# A minibinder at the helices and loops of a DUF4303 protein

A cysteine, flanked by a proline and an aspartate, marks this site on a DUF4303 domain-containing protein from Gammaproteobacteria. The binder is a helical miniprotein of 63 residues. Every structure here is modelled, and every binding verdict is a prediction drawn from those models, not a measurement.

Target sequence: MSFQKLQQKIVAAGKKAFPAIRAQHPDEQFYFFGLYTSGSYSYVTPTCSTYQGLKEVVEAYQTEAYFAAMPKDELVKSLKWSPCDSPLHTEGEDYFEELDAELLFIDEELDRLYSGKPDEKEVDAFVHQIENCLIQAMKELDAAGVFGTPEERAQVTLGIMMGDQSTEDRIRFVKALNPPDLAEQFVLDQAEF

Starting binder: SIAEKFAEIYPLLTLDQKDNAFAVLRWAKEYDEGKITEEELISKIEDKGLDSHAEIIKKLLKQ

Predicted starting complex, target first:
Amino acid sequence: MSFQKLQQKIVAAGKKAFPAIRAQHPDEQFYFFGLYTSGSYSYVTPTCSTYQGLKEVVEAYQTEAYFAAMPKDELVKSLKWSPCDSPLHTEGEDYFEELDAELLFIDEELDRLYSGKPDEKEVDAFVHQIENCLIQAMKELDAAGVFGTPEERAQVTLGIMMGDQSTEDRIRFVKALNPPDLAEQFVLDQAEF
Amino acid sequence: SIAEKFAEIYPLLTLDQKDNAFAVLRWAKEYDEGKITEEELISKIEDKGLDSHAEIIKKLLKQ
């Protein structure tokens, strides 16, 4: 297995998945398209967000007694870029099922690297290779036009998200994948309330 | 309930932990309602790579 082959398979899956997701939600305004993984890289799925989906989850949580005192603005900020809270999270994942076999070498190498006393530099180098693979796959999908017309793309943020992801890493991926104006807006949205 | 306990600590979560926390609350509610088992709850959280949240939920379950 190689990262070049993995990248090619992610791109092939994304070329099917993202257009299908957009076609299933023709009356919705997308603001985020991304790849999601668990952080152990045992799977890769789409994760997408629309303003209609955001409104839906904000309204659902506004009725929860647990958050009755939370201002709507704060709730919106907490949910807007939270992939597992998107109604479209993992939609299109069936197109990515064949990747599980291709990801086995990553799982095996991570197991090896973390056995015993891990070498931080070796771990970081391998994780860097995985991250570059995901970034290049998203760049290739973007160049293929799967995220919309040029006008639509200008209103959408691309990212790579995972569980227990730091804000710093989220911002780094967004800066790698988007024009500066979209990345700057994303950074502002990460500000603490 | 586990959902109530988790919601009470939500303001104490770090900025990074608040990410995806509402999804964890949703799954905790499913557990409280008997729709999923304790094992299924933890598995849902861990499958998303939310190990920090899984540890919090495990501690709340022991109370």
């Amino acid at each position: 297995m190689s990262f070049q082959k993995l990248q090619q398979k992610i791109v092939a899956a994304g070329k099917k998945a993202f257009p299908a997701i957009r076609a299933q939600h023709p009356d919705e305004q997308f603001y985020f398209f991304g790849l999601y993984t668990s952080g152990s890289y045992s799977y890769v799925t789409p994760t997408c967000s629309t303003y209609q989906g955001l409104k839906e989850v904000v309204e659902a949580y506004q009725t929860e007694a647990y958050f009755a005192a939370m201002p709507k603005d704060e709730l919106v900020k907490s949910l807007k870029w939270s992939p597992c809270d998107s109604p479209l999270h993992t939609e299109g994942e069936d197109y990515f099922e064949e990747l599980d076999a291709e990801l086995l070498f990553i799982d095996e190498e991570l197991d090896r690297l973390y056995s015993g006393k891990p070498d931080e530099k070796e771990v970081d180098a391998f994780v860097h290779q995985i991250e570059n693979c995901l970034i290049q796959a998203m760049k290739e999908l973007d160049a293929a036009g799967v995220f919309g017309t040029p006008e639509e793309r200008a209103q959408v943020t691309l990212g790579i998200m995972m569980g227990d992801q730091s804000t710093e890493d989220r911002i780094r991926f967004v800066k790698a994948l988007n024009p500066p104006d979209l990345a700057e807006q994303f950074v502002l949205d990460q500000a603490e309330f | 309930s586990i959902a109530e306990k988790f919601a009470e600590i939500y303001p104490l979560l770090t900025l990074d932990q608040k990410d995806n926390a509402f999804a964890v609350l949703r799954w905790a509610k499913e557990y409280d309602e008997g729709k999923i088992t304790e094992e299924e709850l933890i598995s849902k959280i861990e499958d998303k790579g939310l190990d920090s949240h899984a540890e919090i939920i495990k501690k709340l379950l022991k109370q």

## The aromatic patch and the cysteine

Looking at N20→L + F22→Y, the predicted binding verdict against the starting design is strongly unfavorable. Originally, the binder's loop residue N20 hydrogen-bonds to target S82 and the C84 backbone, while F22 in helix 2 nestles among target Y61, F67, L75 and L79. Leucine cannot form side-chain hydrogen bonds, and tyrosine adds a hydroxyl to a greasy patch. Either could hurt, but the variant has no reliable pose to inspect.

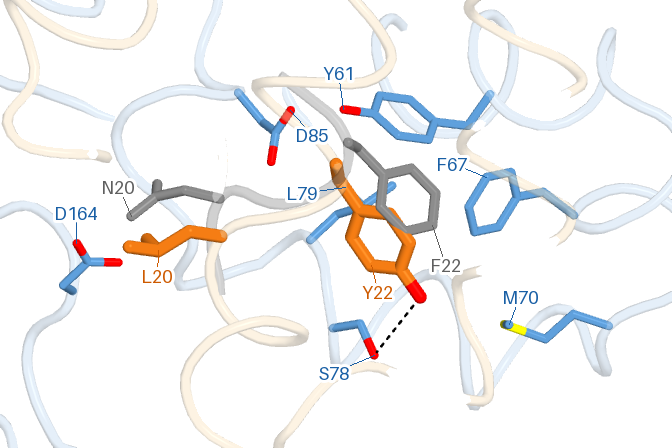
F22→Y and N20→L, with old side chains gray, new ones orange, and target residues including Y61, F67 and L79 blue. Throughout, dashed lines are the polar contacts of just the one model drawn; the discussion ignores those that don't recur across predictions.

In the E4→F + Y10→V + K48→F + L50→Q variant, the modelled interaction is greatly weakened. In the starting binder, helix 1 rests E4 on target Y66 and Y10 on target F67 and M70, while K48 and L50 meet target G163. The variant's placement is uncertain, and no single change can be blamed.

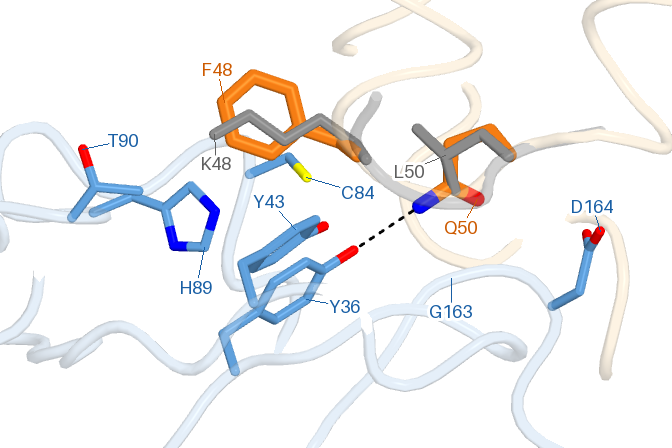
K48→F and L50→Q near target Y36, C84 and G163.

L12→E + K18→R + D19→T + A23→R, applied to the starting design, yields a tighter predicted binder, which becomes the current lead. In helix 2, R23 keeps alanine's contacts and adds a hydrogen bond to the target's C84 backbone. Loop residue T19 replaces a salt bridge to target R170 with a hydrogen bond and packing. Binder positions 12 and 18 make no steady contact, and R26 loses its bonds to target C84 and D85. R23 plausibly helps, though its effect is not isolated.

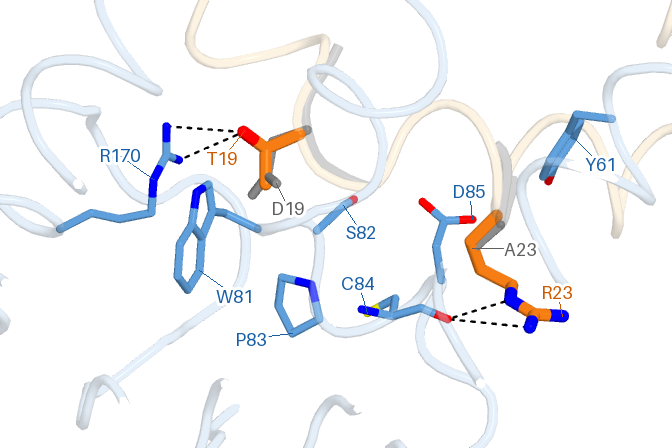
D19→T and A23→R near target C84, D85 and R170.

With R26→E + D51→N in place, the binder is expected to bind more tightly, and both changes carry forward. E26 in helix 2 hydrogen-bonds to target Y61, where arginine only packed, despite sitting near the target's acidic E64. N51 in helix 4 keeps the backbone bond to target D164 and removes a negative charge beside it, probably easing repulsion.

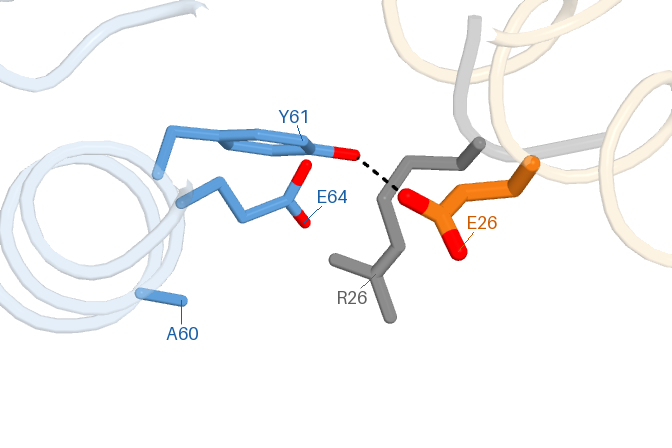
R26→E beside target A60, Y61 and E64.

## Helix 1 and the binder's loops

For A7→F + K29→R, the computed verdict is unfavorable. F7 in helix 1 reaches target M70 as well as Y66 and F67, and R29 preserves the salt bridge to target E64. However, binder Y10 loses target F67 and binder P11 loses target M70, suggesting that the larger ring displaces its neighbours.

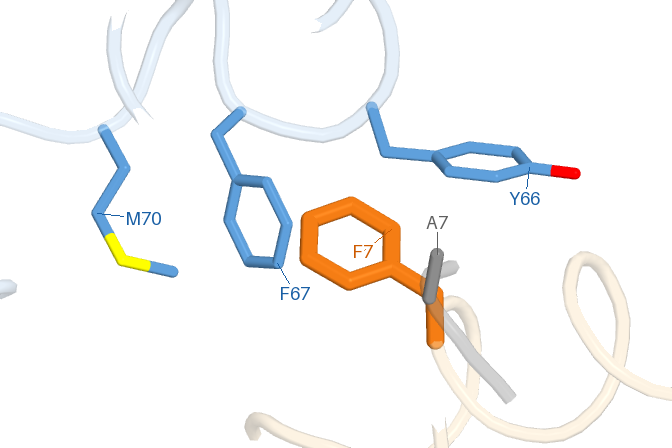
A7→F against target Y66, F67 and M70.

In the T14→S + D16→F variant, the predicted interaction is weakened. Loop position 14 only grazes target E192 either way. F16 lies against target D164 and Q165, giving up aspartate's hydrogen bond to target T167 and salt bridge to R170. Packing seems a poor substitute for those polar contacts.

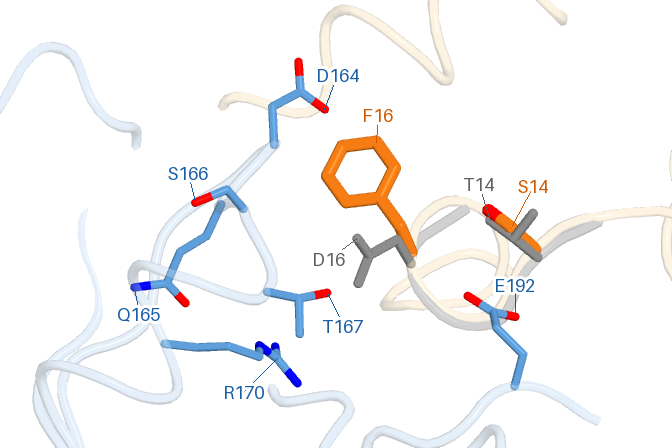
D16→F and T14→S near target Q165, T167, R170 and E192.

Applying E4→M + R18→H yields a much looser binder in the model. In the current lead, loop residue R18 now forms a salt bridge with target E74, hydrogen-bonds to S78 and leans on F193. Histidine, shorter and mostly neutral, makes only glancing contacts. M4 stays against target Y66 but loses the hydrogen bond, so both changes may contribute.

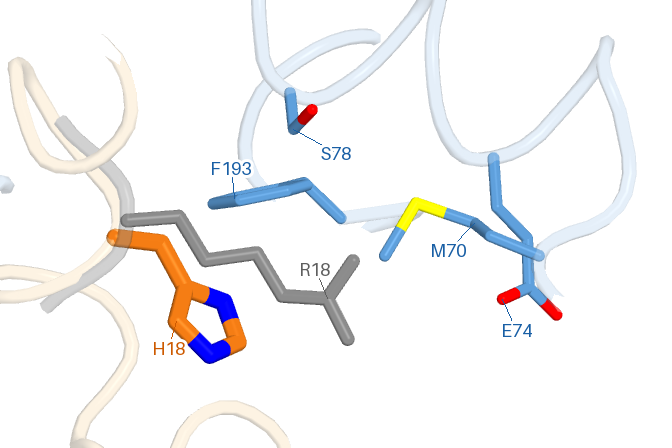
R18→H among target M70, E74, S78 and F193.

Once R18→K + K48→Y + L50→M + N51→F is introduced, the binder is predicted to bind more loosely. K18 keeps the charge but loses the bridge to target E74, suggesting that arginine's reach and branched tip matter. Y48 in helix 3 loses a hydrogen bond to target H89. New packing by M50 on target G163 and F51 on target D164 apparently does not compensate.

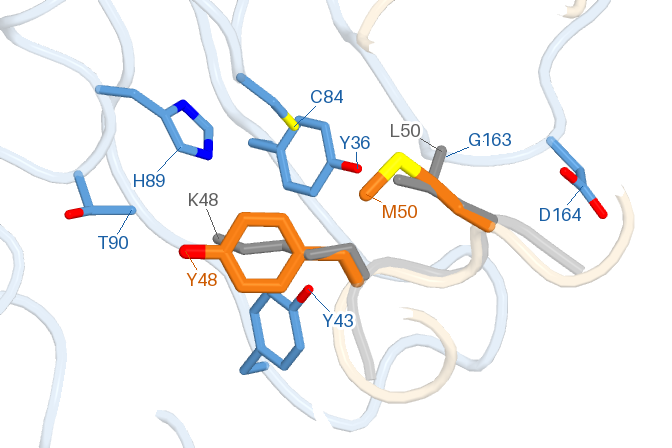
K48→Y and L50→M near target Y36, C84, H89 and G163.

Looking at A7→T + T14→I + R18→D + L25→I, the predicted verdict is strongly unfavorable. No dependable pose emerges, so any explanation rests on the current lead. Aspartate would put a negative charge where R18 pairs with target E74, while branching near the backbone at binder positions 7 and 25 might disturb packing on target F67.

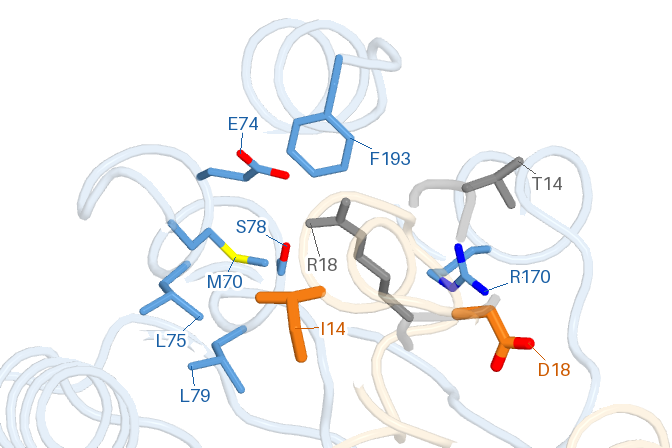
R18→D and T14→I, overlaid on the earlier design's pose, near target E74, S78 and F193.

## Around the target's serine, proline and cysteine

In the E4→G + N20→V variant, the computed interaction is much weaker. Glycine removes the side chain that meets target Y66 and may loosen helix 1. Valine lacks the amide that bonds N20 to the target's C84 backbone. These remain inferences, because the variant cannot be placed with confidence.

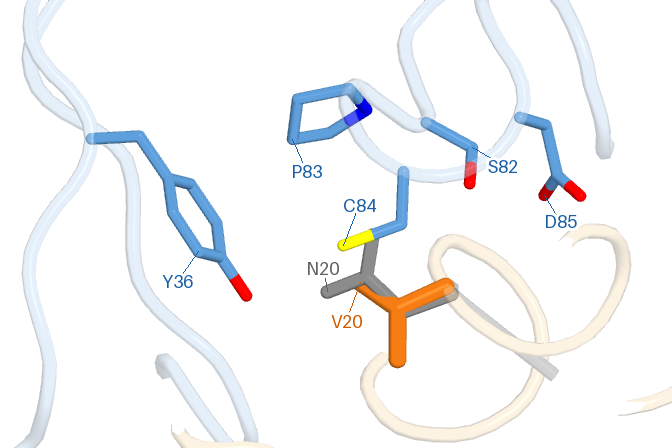
N20→V beside target S82, P83, C84 and D85.

Y10→K + L15→K + T19→Y, applied to the current lead, gives looser predicted binding. Y19 extends from target S82 onto W81, R170 and F193, and hydrogen-bonds to Q190. But K10 loses target M70, K15 loses leucine's packing on target K77 and Q190, and R18's bridge to target E74 disappears. The losses appear to outweigh the new aromatic contacts.

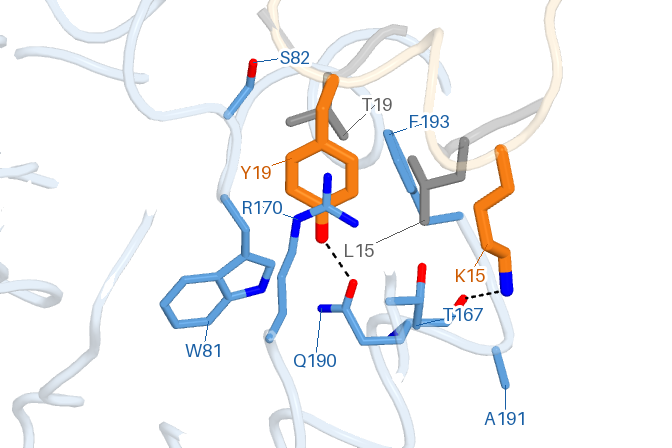
T19→Y and L15→K near target W81, R170, Q190 and F193.

With N20→Y + E26→Y introduced, the binder is expected to bind far more loosely. Y20 covers target S82, P83 and C84 without asparagine's hydrogen bonds, and Y26 likewise exchanges its bond to target Y61 for packing. Binder A7 and Y10 also leave target F67, as if the added bulk shifts helix 1.

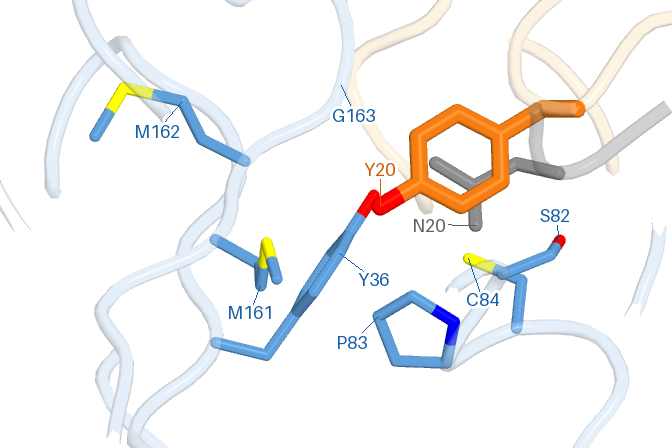
N20→Y near target Y36, S82, P83 and C84.

## Helix 2 and the target loop around D164

For A21→E + F22→Y + D47→I + L50→Y, the modelled verdict is strongly unfavorable. In the current lead, A21 brushes target D85, so glutamate could be repelled, and Y22 again brings a hydroxyl to the hydrophobic patch. Binder D47 bonds to target Y43 through its backbone, while L50 makes little contact. Without a trustworthy pose, the cause stays open.

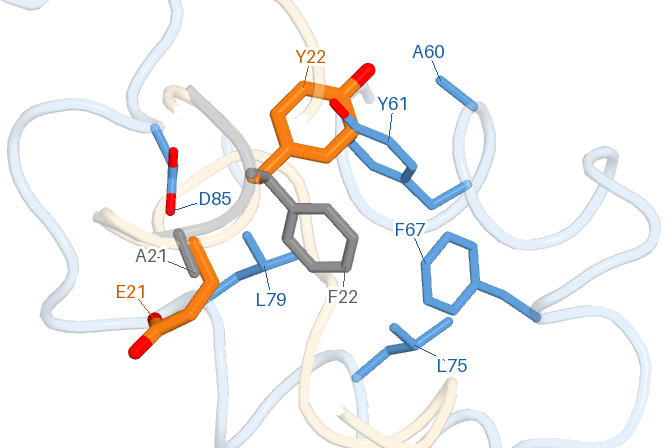
F22→Y and A21→E, overlaid on the earlier design's pose, near target Y61, F67, L75 and D85.

In the D16→N + L50→E + N51→F variant, the predicted interaction is strengthened, making this the current lead. N16 gives up the bridge to target R170 but keeps the T167 hydrogen bond and adds one to the Q165 backbone. Elsewhere, N20 gains a bond to target Y36, and R23 engages target H89. F51 retains the backbone bond to target D164. E50 packs against target G163 but sits near the like-charged D164, so the contacts only partly explain the gain.

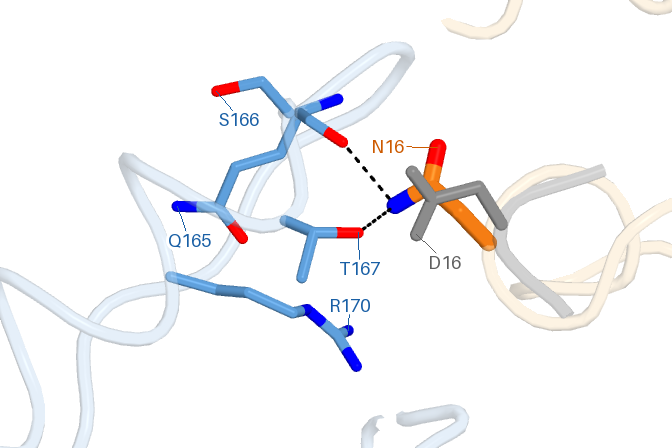
D16→N beside target Q165, S166, T167 and R170.

Applying F22→K + R23→Y yields a far looser predicted binder. K22 makes backbone bonds and touches target D85, but loses the ring's packing on target Y61, F67, L75 and L79. Y23 still rests on target C84 and H89, without arginine's hydrogen bonds. Both losses could matter.

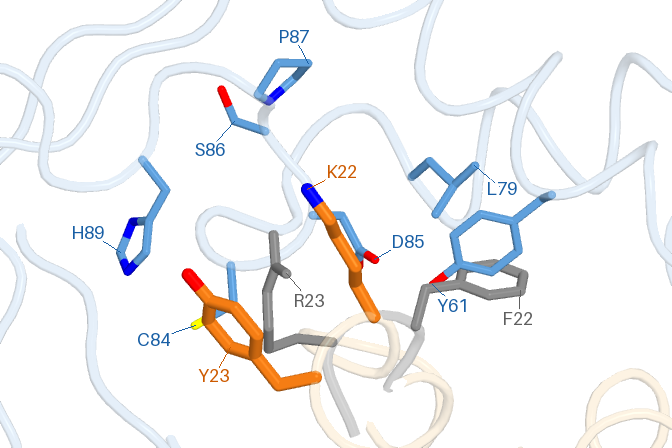
F22→K and R23→Y near target Y61, L79, C84, D85 and H89.

Once R18→K + T19→R + F22→K + K48→Y is introduced, modelled binding is much looser. K18 again lacks the bridge to target E74, R19 brings positive charge close to target R170, and K22 reaches target Y61 and F67 but neither leucine. Y48 loses the backbone bond to target G163. The blame cannot be divided among them.

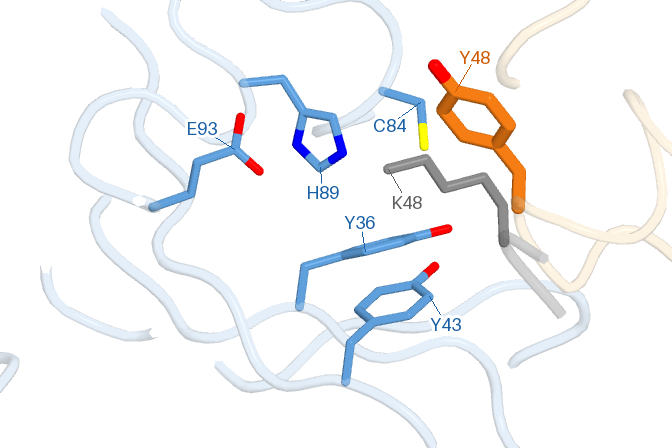
K48→Y near target Y36, Y43, C84 and H89.

## The whole interface

The best design, predicted to bind far better than the start, carries L12→E + D16→N + K18→R + D19→T + A23→R + R26→E + L50→E + D51→F.

Final binder: SIAEKFAEIYPELTLNQRTNAFRVLEWAKEYDEGKITEEELISKIEDKGEFSHAEIIKKLLKQ

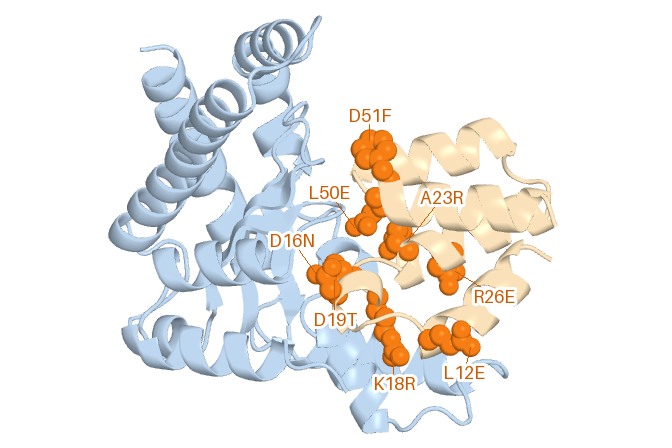
The final complex, with the target pale blue, the binder pale orange, and side chains that differ from the start as orange spheres.

The predictions favor a hydrophobic anchor supported by specific polar contacts. On the binder, that means phenylalanine at 22 against the target's aromatic and leucine patch, a small A7 and an aromatic Y10 on target F67, and L15 against target F193. They favor asparagine at 20 and arginine at 23 for the target's C84 backbone, arginine at 18 for target E74 and S78, and hydrogen-bonding side chains at 16 and 26 for target T167 and Y61.

They disfavor variants with tyrosine or lysine at 22, hydrophobic or aromatic residues at 20, shorter replacements for R18, or bulk that costs neighbouring contacts. Because every variant combines several changes, each positional preference remains an inference.